# Fitting an antibody Fv to dihydrodipicolinate reductase

This site posed a mixed chemical problem: greasy and aromatic side chains sat among charged residues and exposed loop backbone, so a binder had to cover nonpolar surface without stranding polar groups. The target was dihydrodipicolinate reductase from Alphaproteobacteria, possibly just one domain of it.

Target sequence: MLRSLAICGVLMLAALPARAEFATVQDRATFLDLVAGRTLSRPMVTLKVTPDGAISGQGALWQVTGAWTWREGYFCRDLNWGGDALGYDCQVVLARGDTIRFVAERGRGDQAEFKLR

Starting Fv: VH: EVQLLESGGGLVQPGGSLRLSCAASGFTFSNYDMSWVRQAPGKGLEWVSAISDDGSMIYYADSVKGRFTISRDNSKNTLYLQMNSLRAEDTAVYYCARDDPSSPVQFGLWGRGTLVTVSS VL: QSVLTQPPSVSAAPGQKVTISCSGSSSKKVINAFSWYQQLPGTAPKLLIYDNKKRQSGIPDRFSGSKSGTSATLGITGLQTGDEADYYCGTFDLSRQHIVFGGGTKLTVL

Every structure here was computed, and every verdict on binding came from a prediction, with nothing measured. H: and L: mark the antibody's heavy and light chains, each numbered sequentially, and residues without a prefix belong to the target. Each step was built on the current lead and compared with it.

## Step 1: H:tyrosine 59 to asparagine

Following this substitution, the complex showed severely impaired predicted binding. H:Tyr59, in CDR-H2, had packed against Arg42 and Pro43, and the variant could not be placed reliably. A small amide probably could not replace the broad face of the ring. The starting design remained the lead.

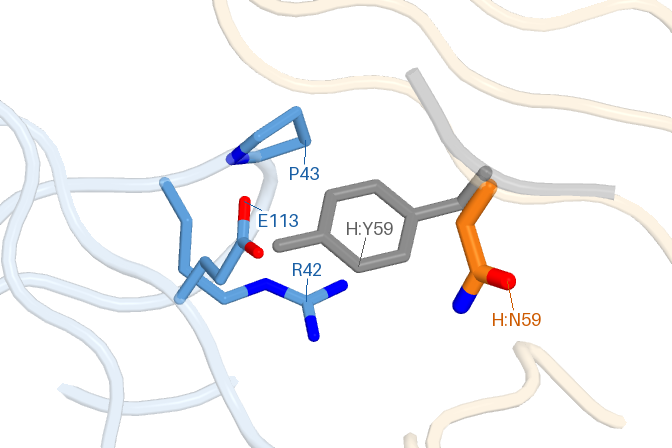
H:tyrosine 59 to asparagine, overlaid on the earlier pose near Arg42, Pro43 and Glu113, with the old side chain gray, the new one orange and the target blue. Each close-up shows one of several predicted models, with close polar atoms joined by dashes; the description keeps to bonds found in a majority of the models.

## Step 2: H:serine 56 to phenylalanine, H:methionine 57 to lysine, H:valine 105 to isoleucine, L:serine 35 to aspartate

The computed verdict on this set was strongly detrimental, and it was dropped. H:Met57 had lain across Arg42, Glu113, Phe114 and Lys115, with H:Ser56 grazing Lys115. L:Ser35 had packed on Leu61, which H:Val105 only brushed. No dependable pose emerged. Lysine among basic residues and aspartate against a leucine were both plausible culprits, but neither was tested alone.

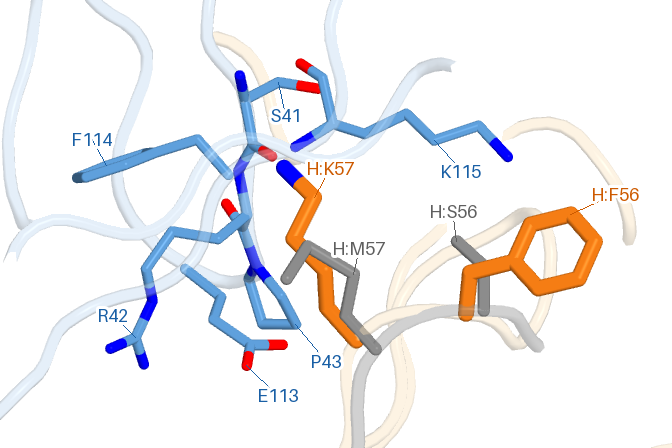
H:methionine 57 to lysine and H:serine 56 to phenylalanine, overlaid on the earlier pose near Arg42, Glu113, Phe114 and Lys115.

## Step 3: H:glycine 108 to isoleucine

If I had to sum up this prediction in a word, it'd be better. Neither residue at this CDR-H3 position held a steady target contact. Elsewhere, H:Ser56 gained a hydrogen bond to Lys115 and the H:Pro104 backbone gained one to Gln58, while H:Asp99 lost its bond to Met44 and H:Gln106 eased off Leu61. Replacing flexible glycine with a branched residue may have reshaped the loop. This variant became the current lead.

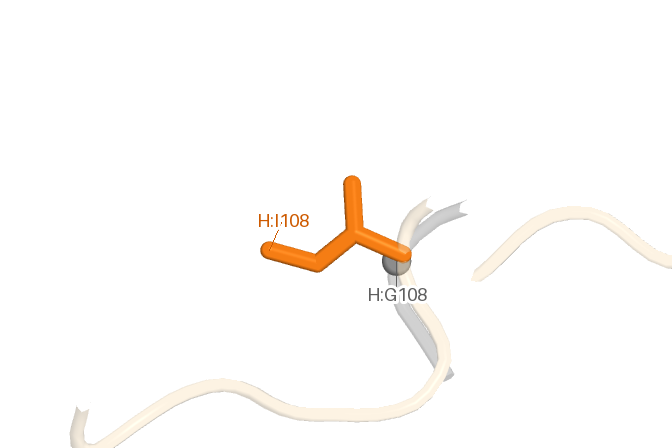
H:glycine 108 to isoleucine, with the old binder overlaid on the new pose and no target residue close enough to draw.

## Step 4: H:aspartate 33 to leucine

The complex bearing this substitution was predicted to be far looser than with the current lead. H:Asp33, in CDR-H1, had packed on Pro43, and leucine left the binding geometry uncertain. Leucine might seem a natural partner for proline, but the spot perhaps needed something short and polar beside the target's backbone. It was not kept.

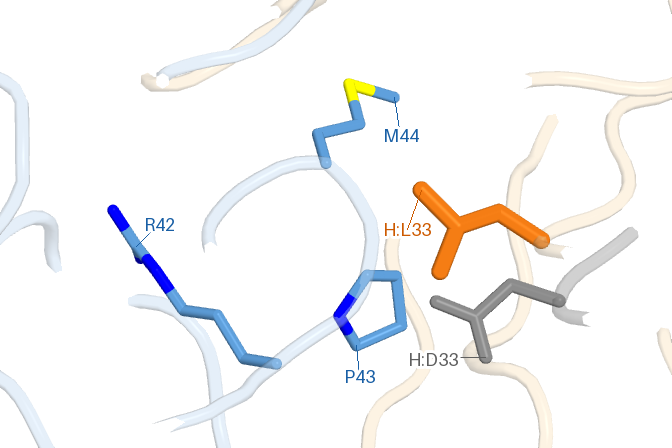
H:aspartate 33 to leucine, overlaid on the earlier pose beside Arg42, Pro43 and Met44.

## Step 5: H:aspartate 33 to glutamate, L:lysine 28 to leucine, L:aspartate 51 to arginine, L:isoleucine 99 to leucine

Taken as a group, these substitutions appeared to disfavor modelled binding heavily, with no trustworthy pose. Besides H:Asp33 on Pro43, they altered L:Ile99, which had packed on Met44, Ala60 and Leu61, and L:Asp51, which had made a backbone-to-backbone hydrogen bond with Leu61. L:Lys28 had no steady contact. A bulky charge reversal so close to the target could have been disruptive, though blame could not be assigned. The lead stood.

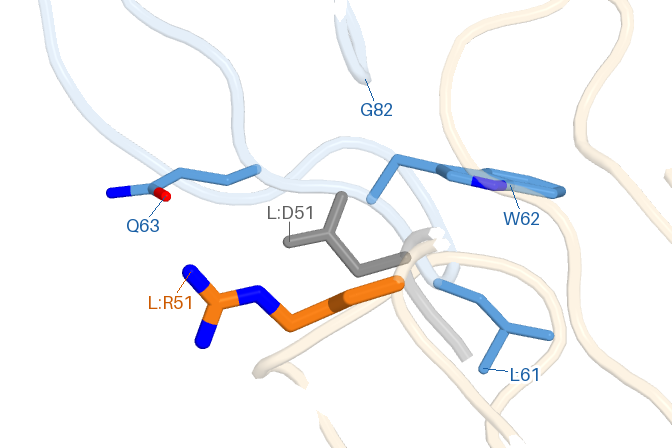
L:aspartate 51 to arginine, overlaid on the earlier pose near Leu61, Trp62, Gln63 and Gly82.

## Step 6: H:glutamine 106 to valine, L:alanine 33 to leucine, L:aspartate 51 to isoleucine, L:asparagine 52 to phenylalanine

For predicted binding, this combination was highly detrimental and was discarded. H:Gln106 had packed on Met44 and Ala60, and L:Ala33 on Trp62 and Gly82. L:Asp51 and L:Asn52 had hydrogen-bonded to the backbone of Leu61 and Gly82, respectively. The variant found no convincing placement, perhaps because larger, greasier side chains together crowded a close, partly polar fit.

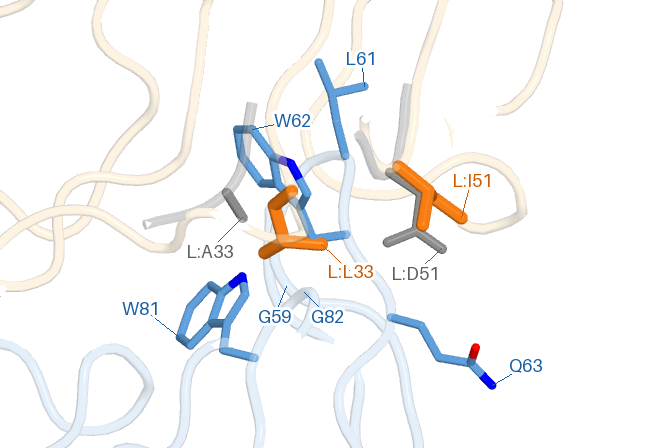
L:alanine 33 to leucine and L:aspartate 51 to isoleucine, overlaid on the earlier pose near Leu61, Trp62, Gln63 and Gly82.

## Step 7: H:serine 103, H:proline 104 and H:phenylalanine 107, each to glutamate

Following these CDR-H3 substitutions, the complex showed greatly improved predicted binding and became the current lead. H:Glu103 only skimmed Thr46, Lys48 and Gln58, while the contacts of H:Pro104 with Gln58 and H:Phe107 with Met44 disappeared.

The gains lay elsewhere: H:Asp33 hydrogen-bonded to the Met44 backbone, H:Asp99 packed on Met44, and H:Ile108 reached Leu61, although H:Trp47 and H:Gln106 lost packing. I suspect the loop reseated itself, since the glutamates' own contacts did not explain the result.

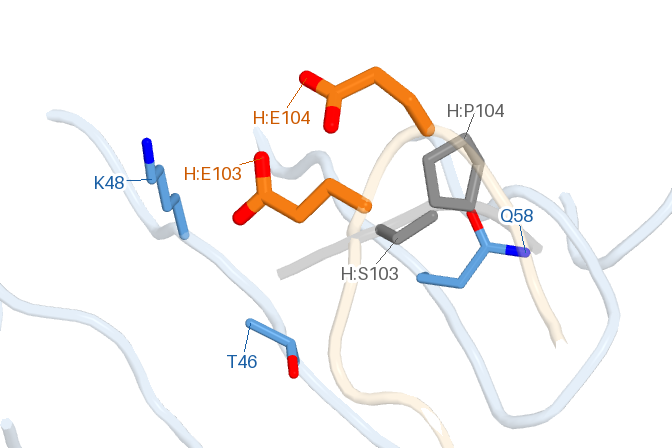
H:serine 103 to glutamate and H:proline 104 to glutamate, with Thr46, Lys48 and Gln58.

## Step 8: H:isoleucine 51 to proline, H:aspartate 54 to glutamate, L:asparagine 52 to glycine, L:leucine 94 to isoleucine

The computed verdict here was detrimental, so the lead was unchanged. H:Glu54 still touched Lys115 but lacked aspartate's salt bridge. L:Gly52 lost the hydrogen bond to Gly82, and L:Ile94 only grazed Trp81 and Leu86, where leucine had packed. H:Pro51, like its predecessor, hardly met Pro43. Any of these losses could have mattered, and even the conservative substitutions had altered contacts.

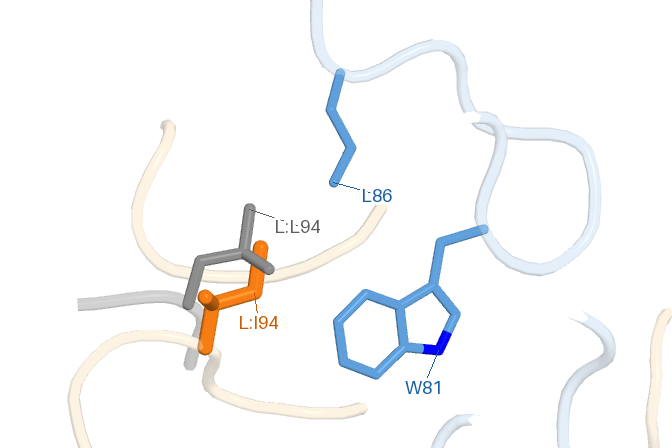
L:leucine 94 to isoleucine, with Trp81 and Leu86.

## Step 9: L:threonine 91 to valine

In short, this prediction was much worse, and valine was not kept. L:Thr91, in CDR-L3, had only brushed Trp62, and valine made no steady contact. Despite small gains elsewhere, L:Ile31 and L:Phe34 lost their hold on Trp62, and H:Asp33 lost its bond to Met44. The two side chains are nearly the same shape, so the hydroxyl may have supported the neighboring loops.

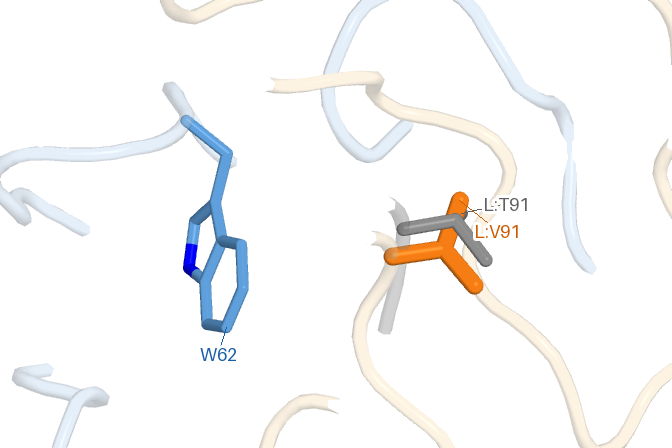
L:threonine 91 to valine, with Trp62.

## Step 10: H:proline 101 to aspartate

The modelled complex was likely no different in strength from the current lead, which stayed in place. Proline had grazed Thr46, whereas aspartate hydrogen-bonded to it through both backbone and side chain. The cost of desolvating a carboxylate and giving up proline's rigidity may have cancelled that gain.

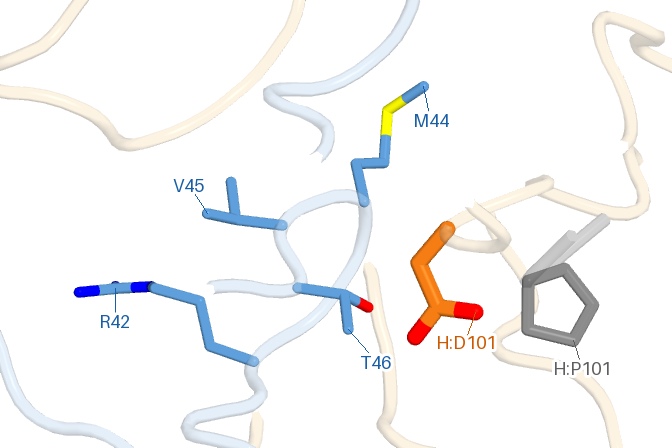
H:proline 101 to aspartate, with Arg42, Met44, Val45 and Thr46.

## Step 11: L:asparagine 52 to aspartate

Taken on its own, this CDR-L2 substitution appeared to disfavor predicted binding and was dropped. The hydrogen bond to the Gly82 backbone vanished, as did those from L:Phe34 to Trp62, L:Asp51 to Leu61 and H:Asp33 to Met44. Asparagine probably donated to a backbone carbonyl, which aspartate cannot do. Nor could the glycine and phenylalanine tried earlier, through their side chains.

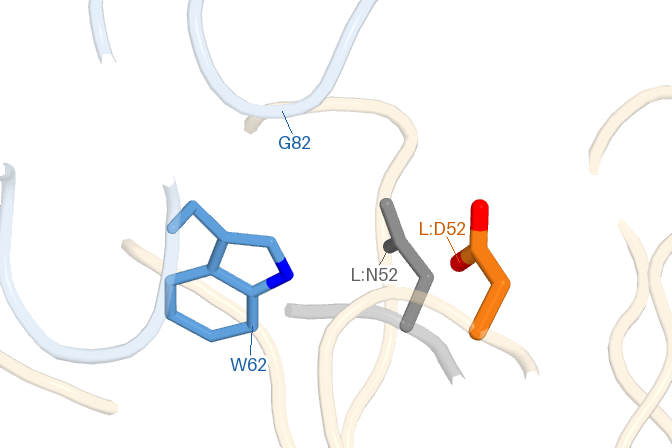
L:asparagine 52 to aspartate, with Trp62 and Gly82.

## Step 12: L:isoleucine 31 to valine

For predicted binding, this CDR-L1 substitution was neutral, and isoleucine stayed. Valine kept the packing on Trp81 and exchanged Trp62 for Leu86. The hydrophobic patch seemed broad enough to accept either branched side chain.

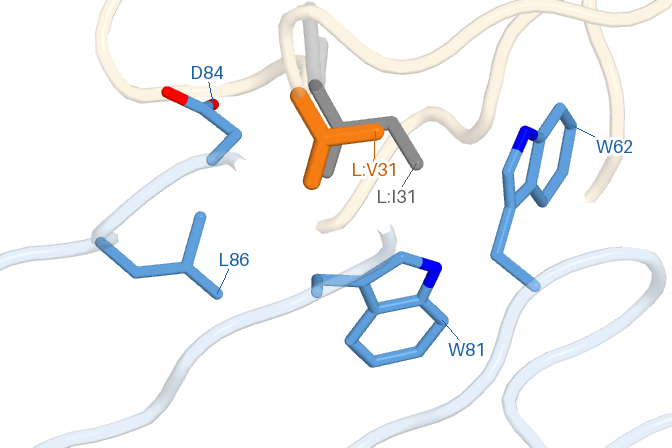
L:isoleucine 31 to valine, with Trp62, Trp81, Asp84 and Leu86.

## Step 13: H:alanine 50 to lysine

Following this substitution, the complex showed impaired computed binding, and the lead was retained. Both residues packed on Pro43, and H:Met57 even gained contact there, so the contacts did not account for the drop. Burying a long, charged side chain without a partner was one possible cost.

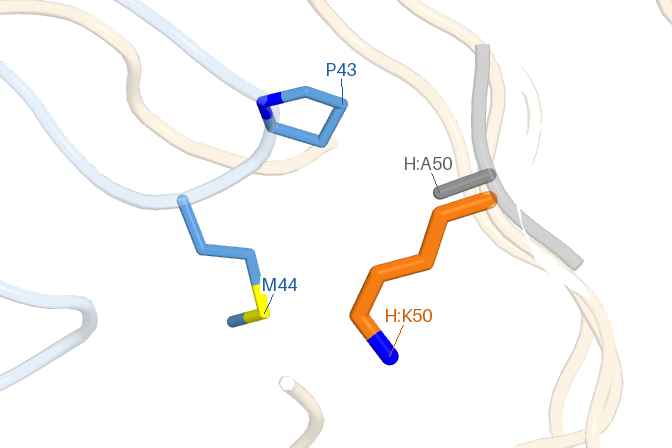
H:alanine 50 to lysine, with Pro43 and Met44.

## Step 14: L:phenylalanine 34 to leucine

The predicted verdict was strongly detrimental, so phenylalanine stayed. Its backbone hydrogen bond to Trp62 disappeared, L:Ile31 came off both Trp62 and Trp81, and H:Asp33 lost its bond to Met44. New contacts from L:Tyr50 to Leu61 and L:Lys67 to Asp84 did not compensate. Because the original contact used the backbone, the ring probably served to hold CDR-L1 in shape.

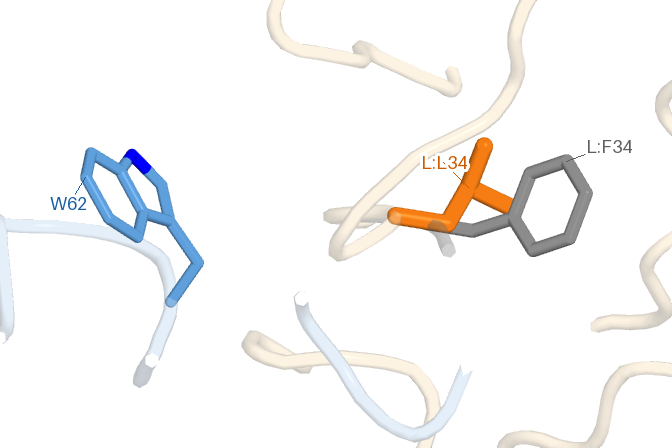
L:phenylalanine 34 to leucine, with Trp62.

## Step 15: L:glutamine 97 to asparagine

In a word, this prediction was better. Glutamine had simply packed on Arg42 in the current lead. Asparagine kept that packing and added hydrogen bonds to Arg42 and the Pro43 backbone, suggesting that the shorter arm positioned its amide more favorably. It was carried forward.

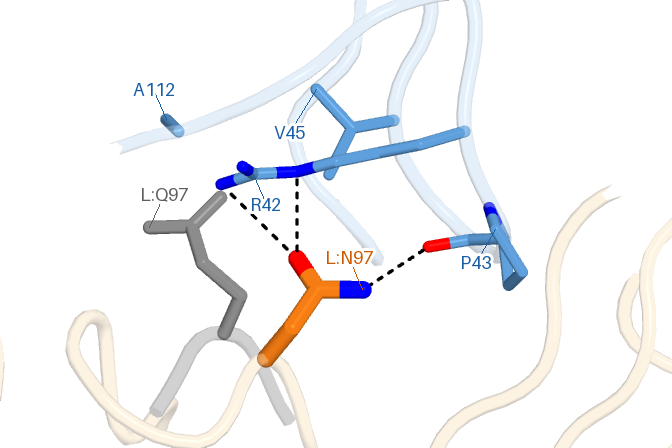
L:glutamine 97 to asparagine, with Arg42, Pro43, Val45 and Ala112.

## Step 16: H:aspartate 100 to serine, H:serine 102 to aspartate, H:glutamine 106 to proline, L:histidine 98 to leucine

The complex bearing this set was predicted to be tighter than with the current lead, and all were kept. H:Asp102 hydrogen-bonded to Thr46, where serine had no steady contact. H:Pro106 packed on Leu61, which glutamine had only brushed. L:Leu98 newly grazed Met44, and position H:100 stayed out of steady contact. The new bond and firmer packing were plausible contributors, but no substitution was isolated.

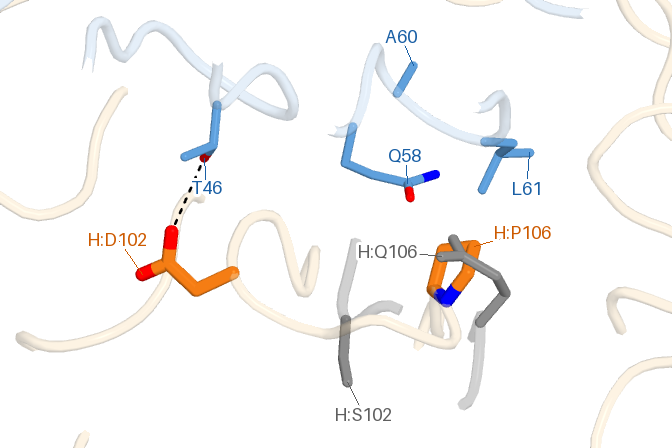
H:glutamine 106 to proline and H:serine 102 to aspartate, with Thr46, Gln58, Ala60 and Leu61.

## What the predictions favored

The best design combined steps 3, 7, 15 and 16. Its modelled interface was confident, and its predicted binding was far better than the starting design's.

Final Fv: VH: EVQLLESGGGLVQPGGSLRLSCAASGFTFSNYDMSWVRQAPGKGLEWVSAISDDGSMIYYADSVKGRFTISRDNSKNTLYLQMNSLRAEDTAVYYCARDSPDEEVPEILWGRGTLVTVSS VL: QSVLTQPPSVSAAPGQKVTISCSGSSSKKVINAFSWYQQLPGTAPKLLIYDNKKRQSGIPDRFSGSKSGTSATLGITGLQTGDEADYYCGTFDLSRNLIVFGGGTKLTVL

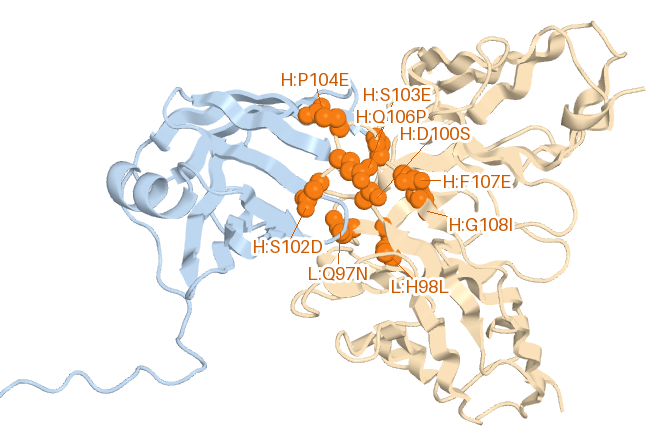
The whole final complex, with the target pale blue, the binder pale orange and side chains that differ from the start as orange spheres.

Around Arg42, Pro43 and Met44, the predictions favored an aromatic ring at H:59, a small residue at H:50, and short polar side chains at H:33 and L:97. H:Met57 spread across the adjoining surface, while H:Asp53 and H:Asp54 formed salt bridges with Arg117.

Leu61 was covered by nonpolar H:Pro106, H:Ile108 and L:Ile99. The patch around Trp62 and Trp81 took hydrophobic L:Ile31, L:Phe92 and L:Leu94, with valine tolerated at L:31. Beside it, Gly82 appeared to want a hydrogen-bond donor at L:52. CDR-H3 accepted several acidic residues, although an added hydrogen bond to Thr46 was not enough by itself.

The predictions argued against putting lysine or leucine in place of the short side chains on Pro43, and against loading the light-chain loops with bulk near Trp62 and Gly82. They also favored preserving L:Phe34 and L:Thr91, whose side chains seemed to support the binding loops while making little contact themselves.